User: The target is a bacterial cold shock protein of the CspA family.

Target sequence: MATGKVKWFNTQKGYGFIVNDDDSKEIFVHFKDVEGGANAIRENDNVEFNIEEGRKGLQATNVKKA

Starting minibinder sequence: DFGFTEEELEREAREGLRKLSKISGEAGRIGIRALKLAEKLAKEKSKRRRKRLARRVKKLINKAERKIGNDEEAKVLIQPLMVYHAYLKN

Co-folded model of the target and the binder:
Amino acid sequence: MATGKVKWFNTQKGYGFIVNDDDSKEIFVHFKDVEGGANAIRENDNVEFNIEEGRKGLQATNVKKA
Amino acid sequence: DFGFTEEELEREAREGLRKLSKISGEAGRIGIRALKLAEKLAKEKSKRRRKRLARRVKKLINKAERKIGNDEEAKVLIQPLMVYHAYLKN
């Protein structure tokens, strides 16, 4: 389980990026992977999440406000 | 899985940059350079060359972001390019 801060999240398009606290890398997040959906997180929120490596690289999953 | 096709992401990136160019010519030009380089990345098969291209695209996106500053409309317009780049670099 990782922690980070939402860089930005576009609620209309349903995606954004999280900056990982551990290495400052930007991790893609889709609203389907956000607990509570597209309106549950916003820019500068502190979040908890998992990092999954898929075919298209790293994505944040199980994202929720800390 | 990003929930979008590559073609959708490319189209959204191009449209966003077209609109960005109308409100910030400098940020728009930098973004278009980044998109052209991203199109080269999309066709590249070599893992090493893909990494180099992805870093160059990211540097141009960062440069465009600095020119955009706190312009909230412009910040939204460049977002599709950021997602397209993330989709491609992997």

Advisor: Every structure and every effect on binding here is a computed prediction, not a measurement.

User: Predict the consequence of the binder swaps K58Y+Q79W for target engagement.

Advisor: Probably far weaker engagement, so the starting design remains the current lead. In it, binder K58 in helix 3 forms a salt bridge with target E26, while binder Q79 in helix 4 rests against target W8 and hydrogen bonds to N10. The variant cannot be placed reliably on the target. Large rings may spoil these polar pairings, but either swap could be responsible.

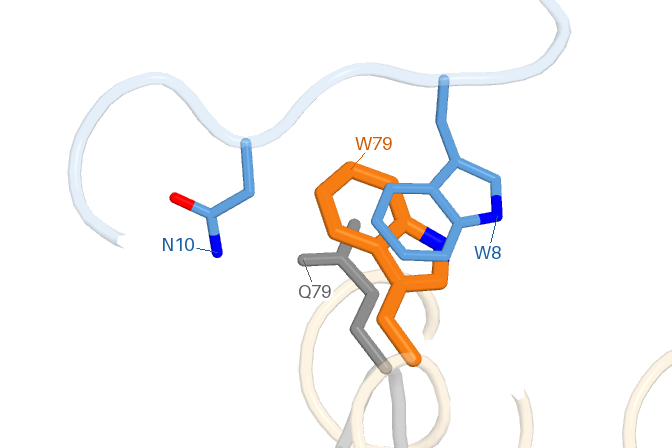
Q79W beside target W8 and N10, with the old side chain in gray, the new one in orange and target residues in blue. Each close-up shows one of several predicted models, with close polar atoms joined by dashes; a bond that most other predictions lack is treated as absent in the text.

User: Can you tell me whether M82K+N90D improves or worsens binding?

Advisor: It greatly worsens predicted binding. Binder M82 in helix 4 lies against target W8, and the binder's terminal N90 touches target K56 and G57, hydrogen bonding to the K56 backbone. No dependable complex emerges after the swaps. Lysine may be a poorer cover for the tryptophan, and an aspartate side chain cannot donate a hydrogen bond as asparagine can.

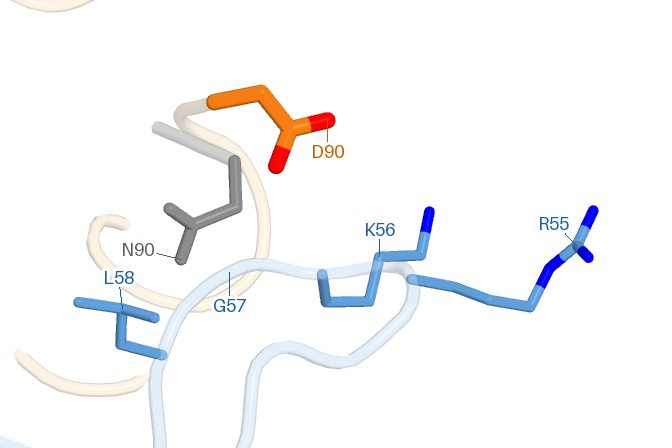
N90D near target R55, K56, G57 and L58.

User: Is binding to the target enhanced by F2L?

Advisor: No, it is predicted to be essentially unaltered, and F2 stays. In the binder's opening loop, F2 contacts target F28 and K56, whereas leucine keeps only F28. Elsewhere, binder K75 gains a salt bridge with target E43, and binder D1 loses a backbone hydrogen bond to target Q59. An aromatic ring seems optional at position 2.

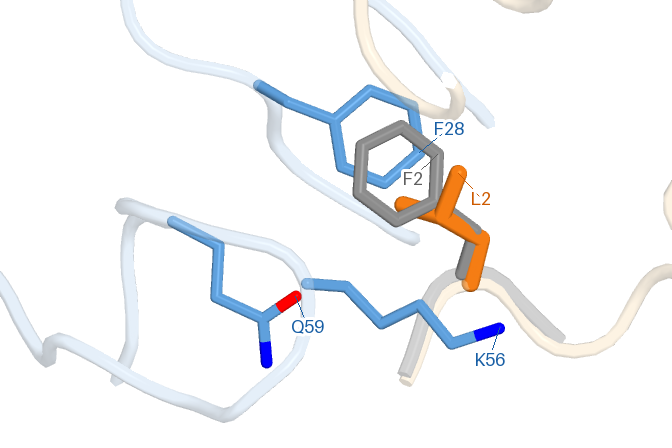
F2L with target F28, K56 and Q59.

User: What consequence does F2W+G3Q have for binding?

Advisor: Next to none in the predictions, so neither swap is kept. Binder W2 meets target F28 and K56 as phenylalanine does. Binder G3 only grazes target H30, while glutamine reaches across H30 and K32. Binder D1 also trades its hydrogen bond with target Q59 for one with the R55 backbone. The extra contact along this loop brings no clear benefit.

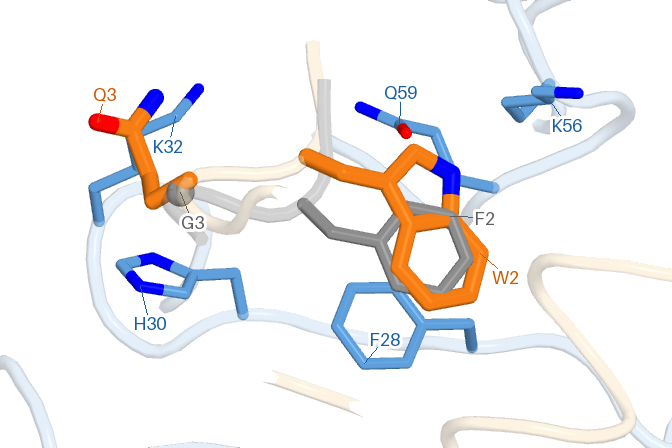
F2W+G3Q among target F28, H30, K32, K56 and Q59.

User: I need a binder at least as good as the current lead. Does A86G+N90R clear that bar?

Advisor: No, it is predicted to fall far short. Binder A86 in helix 4 touches target F17, but glycine holds no lasting contact. Binder R90 still lies along target K56 and G57, without asparagine's hydrogen bond to the K56 backbone. The missing methyl group, the missing bond and glycine's tendency to loosen helices could all contribute.

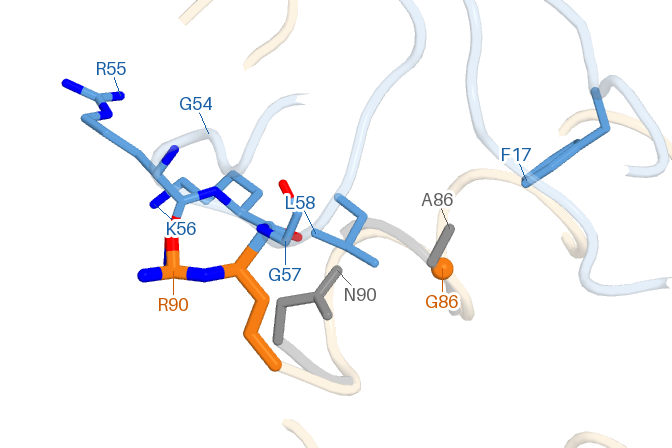
A86G+N90R with target F17 and the stretch from G54 to L58.

User: Would ordering Q79F give me a better binder than I have now?

Advisor: No, a much worse one is expected. Phenylalanine cannot make binder Q79's hydrogen bond to target N10, and although it might seem a natural partner for target W8, the variant has no trustworthy bound position. This single swap suggests that the site needs glutamine's polar tip, its slimmer shape or both.

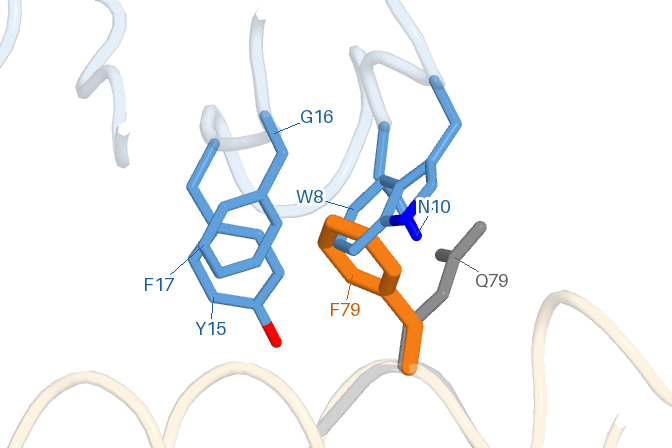
Q79F laid onto the earlier design's pose, near target W8, N10, Y15, G16 and F17.

User: Predict the consequence of F4S+Q79F for target engagement.

Advisor: Probably far weaker engagement, leaving the starting design in front. Binder F4 in the opening loop nestles against target Y15 and H30, a surface that small, polar serine would struggle to cover. The variant's placement is too uncertain to read new contacts. Since Q79F is already very damaging alone, this step says little about F4S.

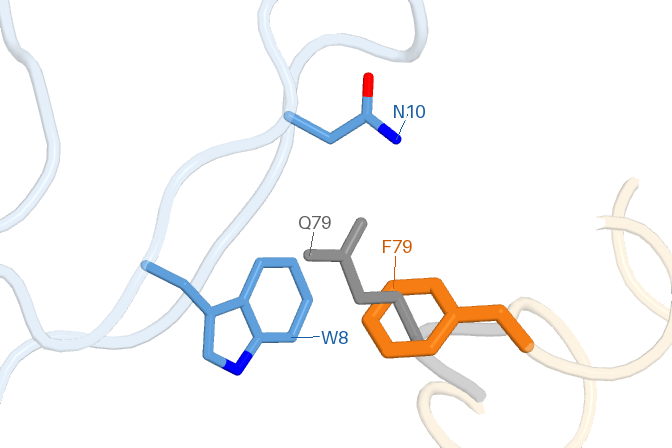
The Q79F swap of this pair, beside target W8 and N10.

User: Can you tell me whether I32K+A86W improves or worsens binding?

Advisor: It improves predicted binding, and the pair becomes the current lead. Where binder A86 reaches only target F17, tryptophan spans F17, F28 and K56. Binder V83 also picks up target W8, binder F2 exchanges target K56 for H30, and binder K75 pairs with target E43.

Binder position 32 in helix 2 has no stable target contact before or after. A broad ring covering exposed aromatic residues is therefore the likelier explanation, though an indirect contribution from I32K remains possible.

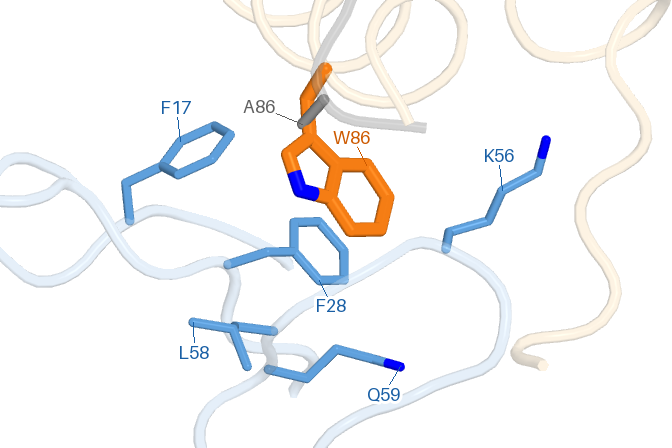
A86W with target F17, F28, K56, L58 and Q59.

User: Is binding enhanced by adding A13V+Y87A?

Advisor: No, modelled binding is sharply diminished, and the pair is dropped. Binder Y87 in helix 4 leans on target K56, while binder A13 in helix 1 has no regular partner on the target. The variant yields no convincing complex. Branched valine could disturb the binder's fold, or the tyrosine could be missed; this step cannot separate the two.

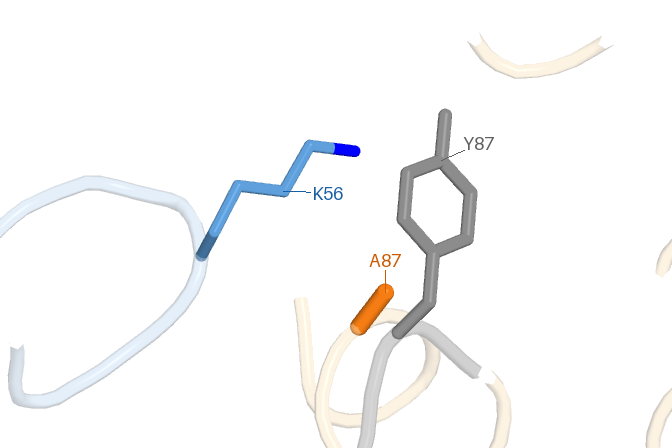
The Y87A swap of this pair, beside target K56.

User: What consequence does V83F+Y87F have for binding?

Advisor: Computed binding is about unchanged, so the current lead stands. In helix 4, binder V83 contacts target W8, Y15 and F28, and phenylalanine retains Y15 and F28. Binder F87 stays against target K56 and adds a backbone hydrogen bond to it. Gains and losses may cancel, and the tyrosine hydroxyl looks dispensable in this combination.

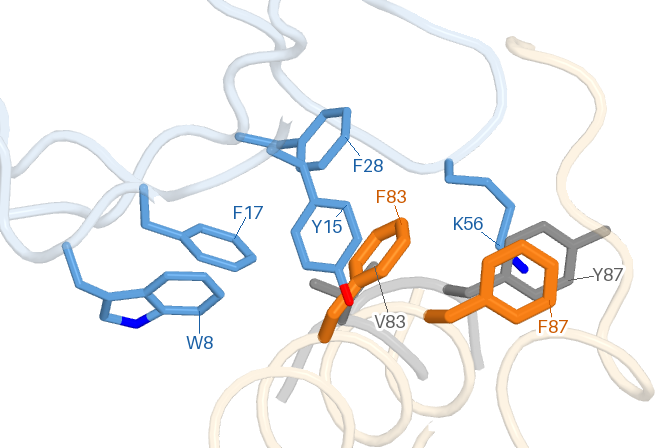
V83F+Y87F with target W8, Y15, F17, F28 and K56.

User: I need something at least as good as the current lead. Does Y87A alone clear that bar?

Advisor: Yes, it is predicted to surpass it, and Y87A is carried forward. Alanine still touches target K56. Binder W86 now also meets target G57 and hydrogen bonds to the L58 backbone, while binder F4 gains a backbone hydrogen bond to target K56. Binder K75 and V83 let go of target E43 and W8, respectively.

A smaller neighbour plausibly lets W86 settle closer to the target. The result also points to A13V, alone or in combination, as the trouble in A13V+Y87A.

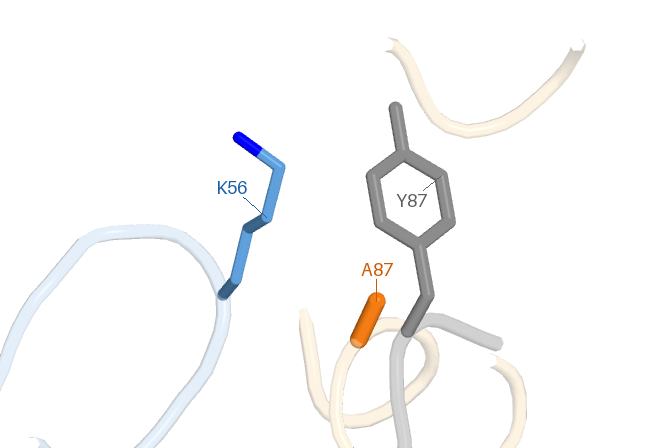
Y87A next to target K56.

User: Would ordering W86L give me a better binder than I have now?

Advisor: No, a far worse one is predicted, so W86 stays. Leucine keeps target F17 but gives up F28, K56, G57 and the hydrogen bond to the L58 backbone. Binder F4 and A87 also lose their links to target K56. Hydrophobicity alone seems insufficient here: tryptophan offers a wide, flat face and a ring NH, and leucine has neither.

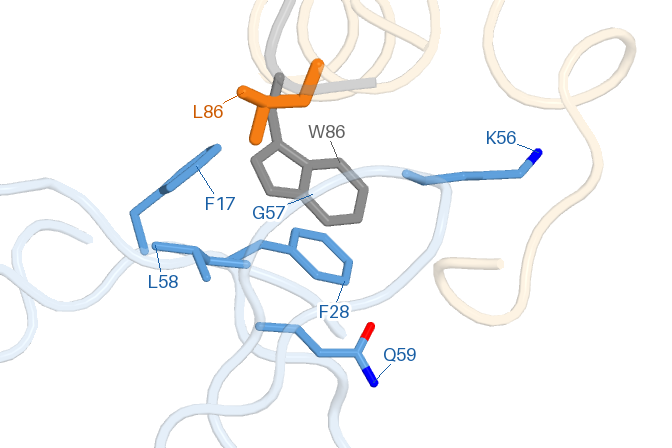
W86L among target F17, F28, K56, G57, L58 and Q59.

User: Predict the consequence of F2Y+V83F for target engagement.

Advisor: Probably much weaker engagement, and neither swap is kept. Binder Y2 preserves the contacts with target F28 and H30 and adds hydrogen bonds to D33 and Q59. Binder F83, like valine, meets target Y15 and F28. However, binder W86 loses target G57 and its bond to L58, and binder F4 loses its bond to target K56.

The new bonds may come at the cost of the fit around W86. V83F is tolerated alongside Y87F on an earlier lead, so neither swap can be singled out.

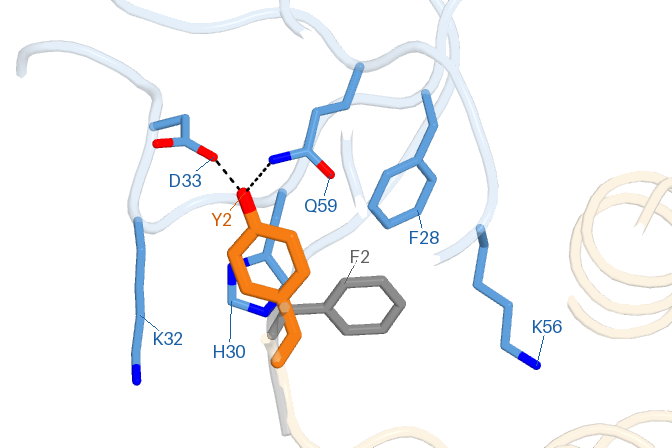
F2Y with target F28, H30, K32, D33, K56 and Q59.

User: Can you tell me whether K63E improves or worsens binding?

Advisor: Neither; it looks neutral in the predictions, and K63 is retained. This binder position in helix 3 makes no persistent contact with the target as lysine or glutamate, which probably explains why reversing its charge matters so little.

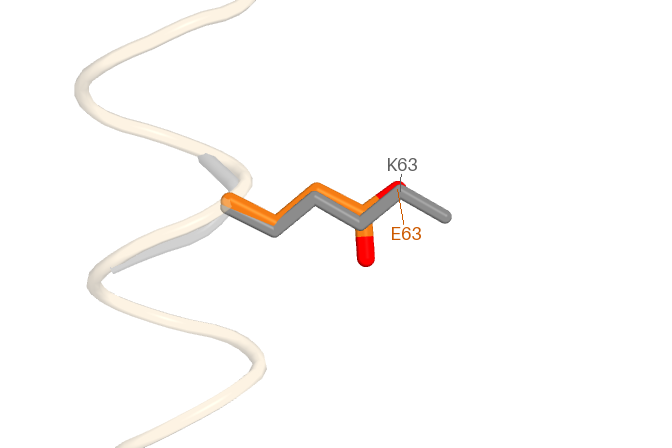
K63E, with no target residue close enough to be drawn.

User: Is binding to the target enhanced by F4P+A87Y?

Advisor: No, predicted binding is diminished, so the pair is set aside. Binder P4 keeps the contact with target Y15 but lacks F4's backbone hydrogen bond to K56. Binder Y87 touches target K56 as alanine does, yet binder W86 loses target G57 and its bond to the L58 backbone. This reverses gains seen with Y87A and fits the idea that a bulky neighbour unseats W86, though proline may contribute too.

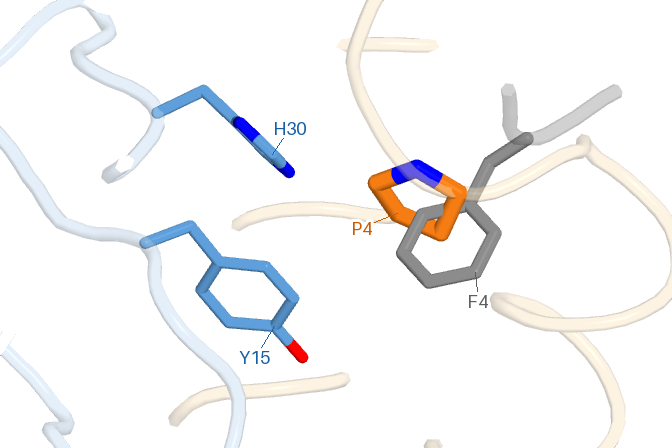
F4P near target Y15 and H30.

User: What consequence does K58R have for binding?

Advisor: Expected binding is essentially unchanged, and the current lead holds. Binder K58 only brushes target E26 in this design. Arginine forms a salt bridge with E26 but also sits near the positive target K7, so attraction and repulsion may offset each other.

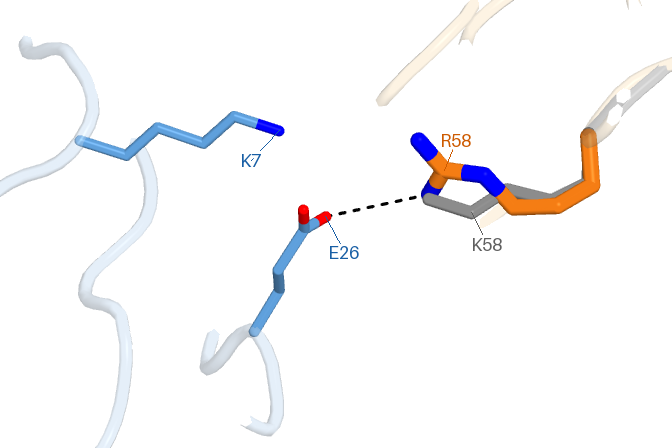
K58R near target K7 and E26.

User: I need a binder at least as good as the current lead. Does G25P clear that bar?

Advisor: Yes, it is predicted to surpass it, and G25P joins the current lead. Neither glycine nor proline at this position in the binder's helix 2 holds a contact with the target. Elsewhere, binder K75 regains its salt bridge with target E43, binder F4 loses its bond to target K56, and binder K58 and E72 approach like charges on target K7 and E43. These mixed changes do not explain the gain. Proline might stiffen the binder in a useful shape, but that is conjecture.

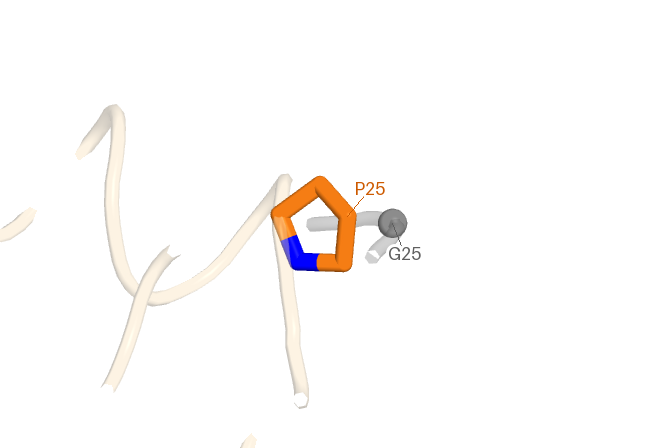
G25P, with no target residue near enough to be shown.

User: Which design comes out best overall?

Advisor: The one carrying G25P+I32K+A86W+Y87A. It is predicted to bind far better than the starting design, and its interface is modelled with confidence.

Final sequence: DFGFTEEELEREAREGLRKLSKISPEAGRIGKRALKLAEKLAKEKSKRRRKRLARRVKKLINKAERKIGNDEEAKVLIQPLMVYHWALKN

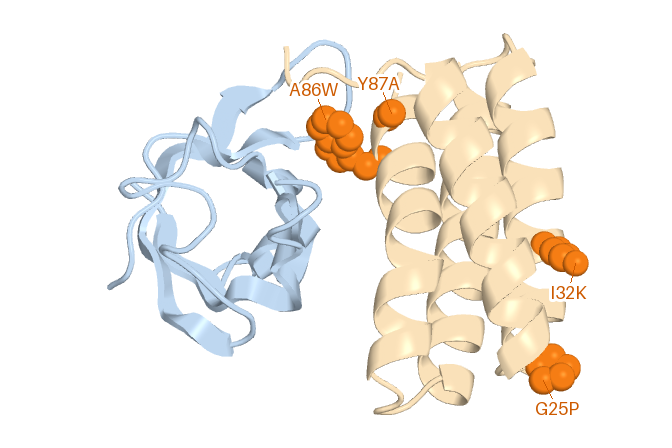
The whole final complex, with the target in pale blue, the binder in pale orange and the side chains that differ from the start as orange spheres.

User: What does this target want from a binder?

Advisor: The predictions favor a helix covering the target's exposed aromatic residues W8, Y15, F17 and F28. Binder position 86 does best with tryptophan, which spans target F17 and F28, reaches K56 and G57, and hydrogen bonds to the L58 backbone. Beside it, a small alanine at 87 is preferred to tyrosine. Binder Q79 supplies a slim, polar partner for target W8 and N10, and binder M82 and V83 complete the nonpolar cover.

Around that core, binder F2 and F4 add hydrophobic contact, with some latitude at position 2. Binder E12, K58, E65 and K75 form salt bridges with target K13, E26, K7 and E43, respectively, though their individual value is not established. Away from the interface, proline is favored at binder position 25.

The predictions argue against an aromatic residue at binder position 79 and a smaller side chain at 86. M82K+N90D, A86G+N90R, F2Y+V83F, F4P+A87Y and A13V also warrant caution, although that evidence comes from paired swaps. Extra contacts at the edge appear to be worth less than keeping W86 well seated.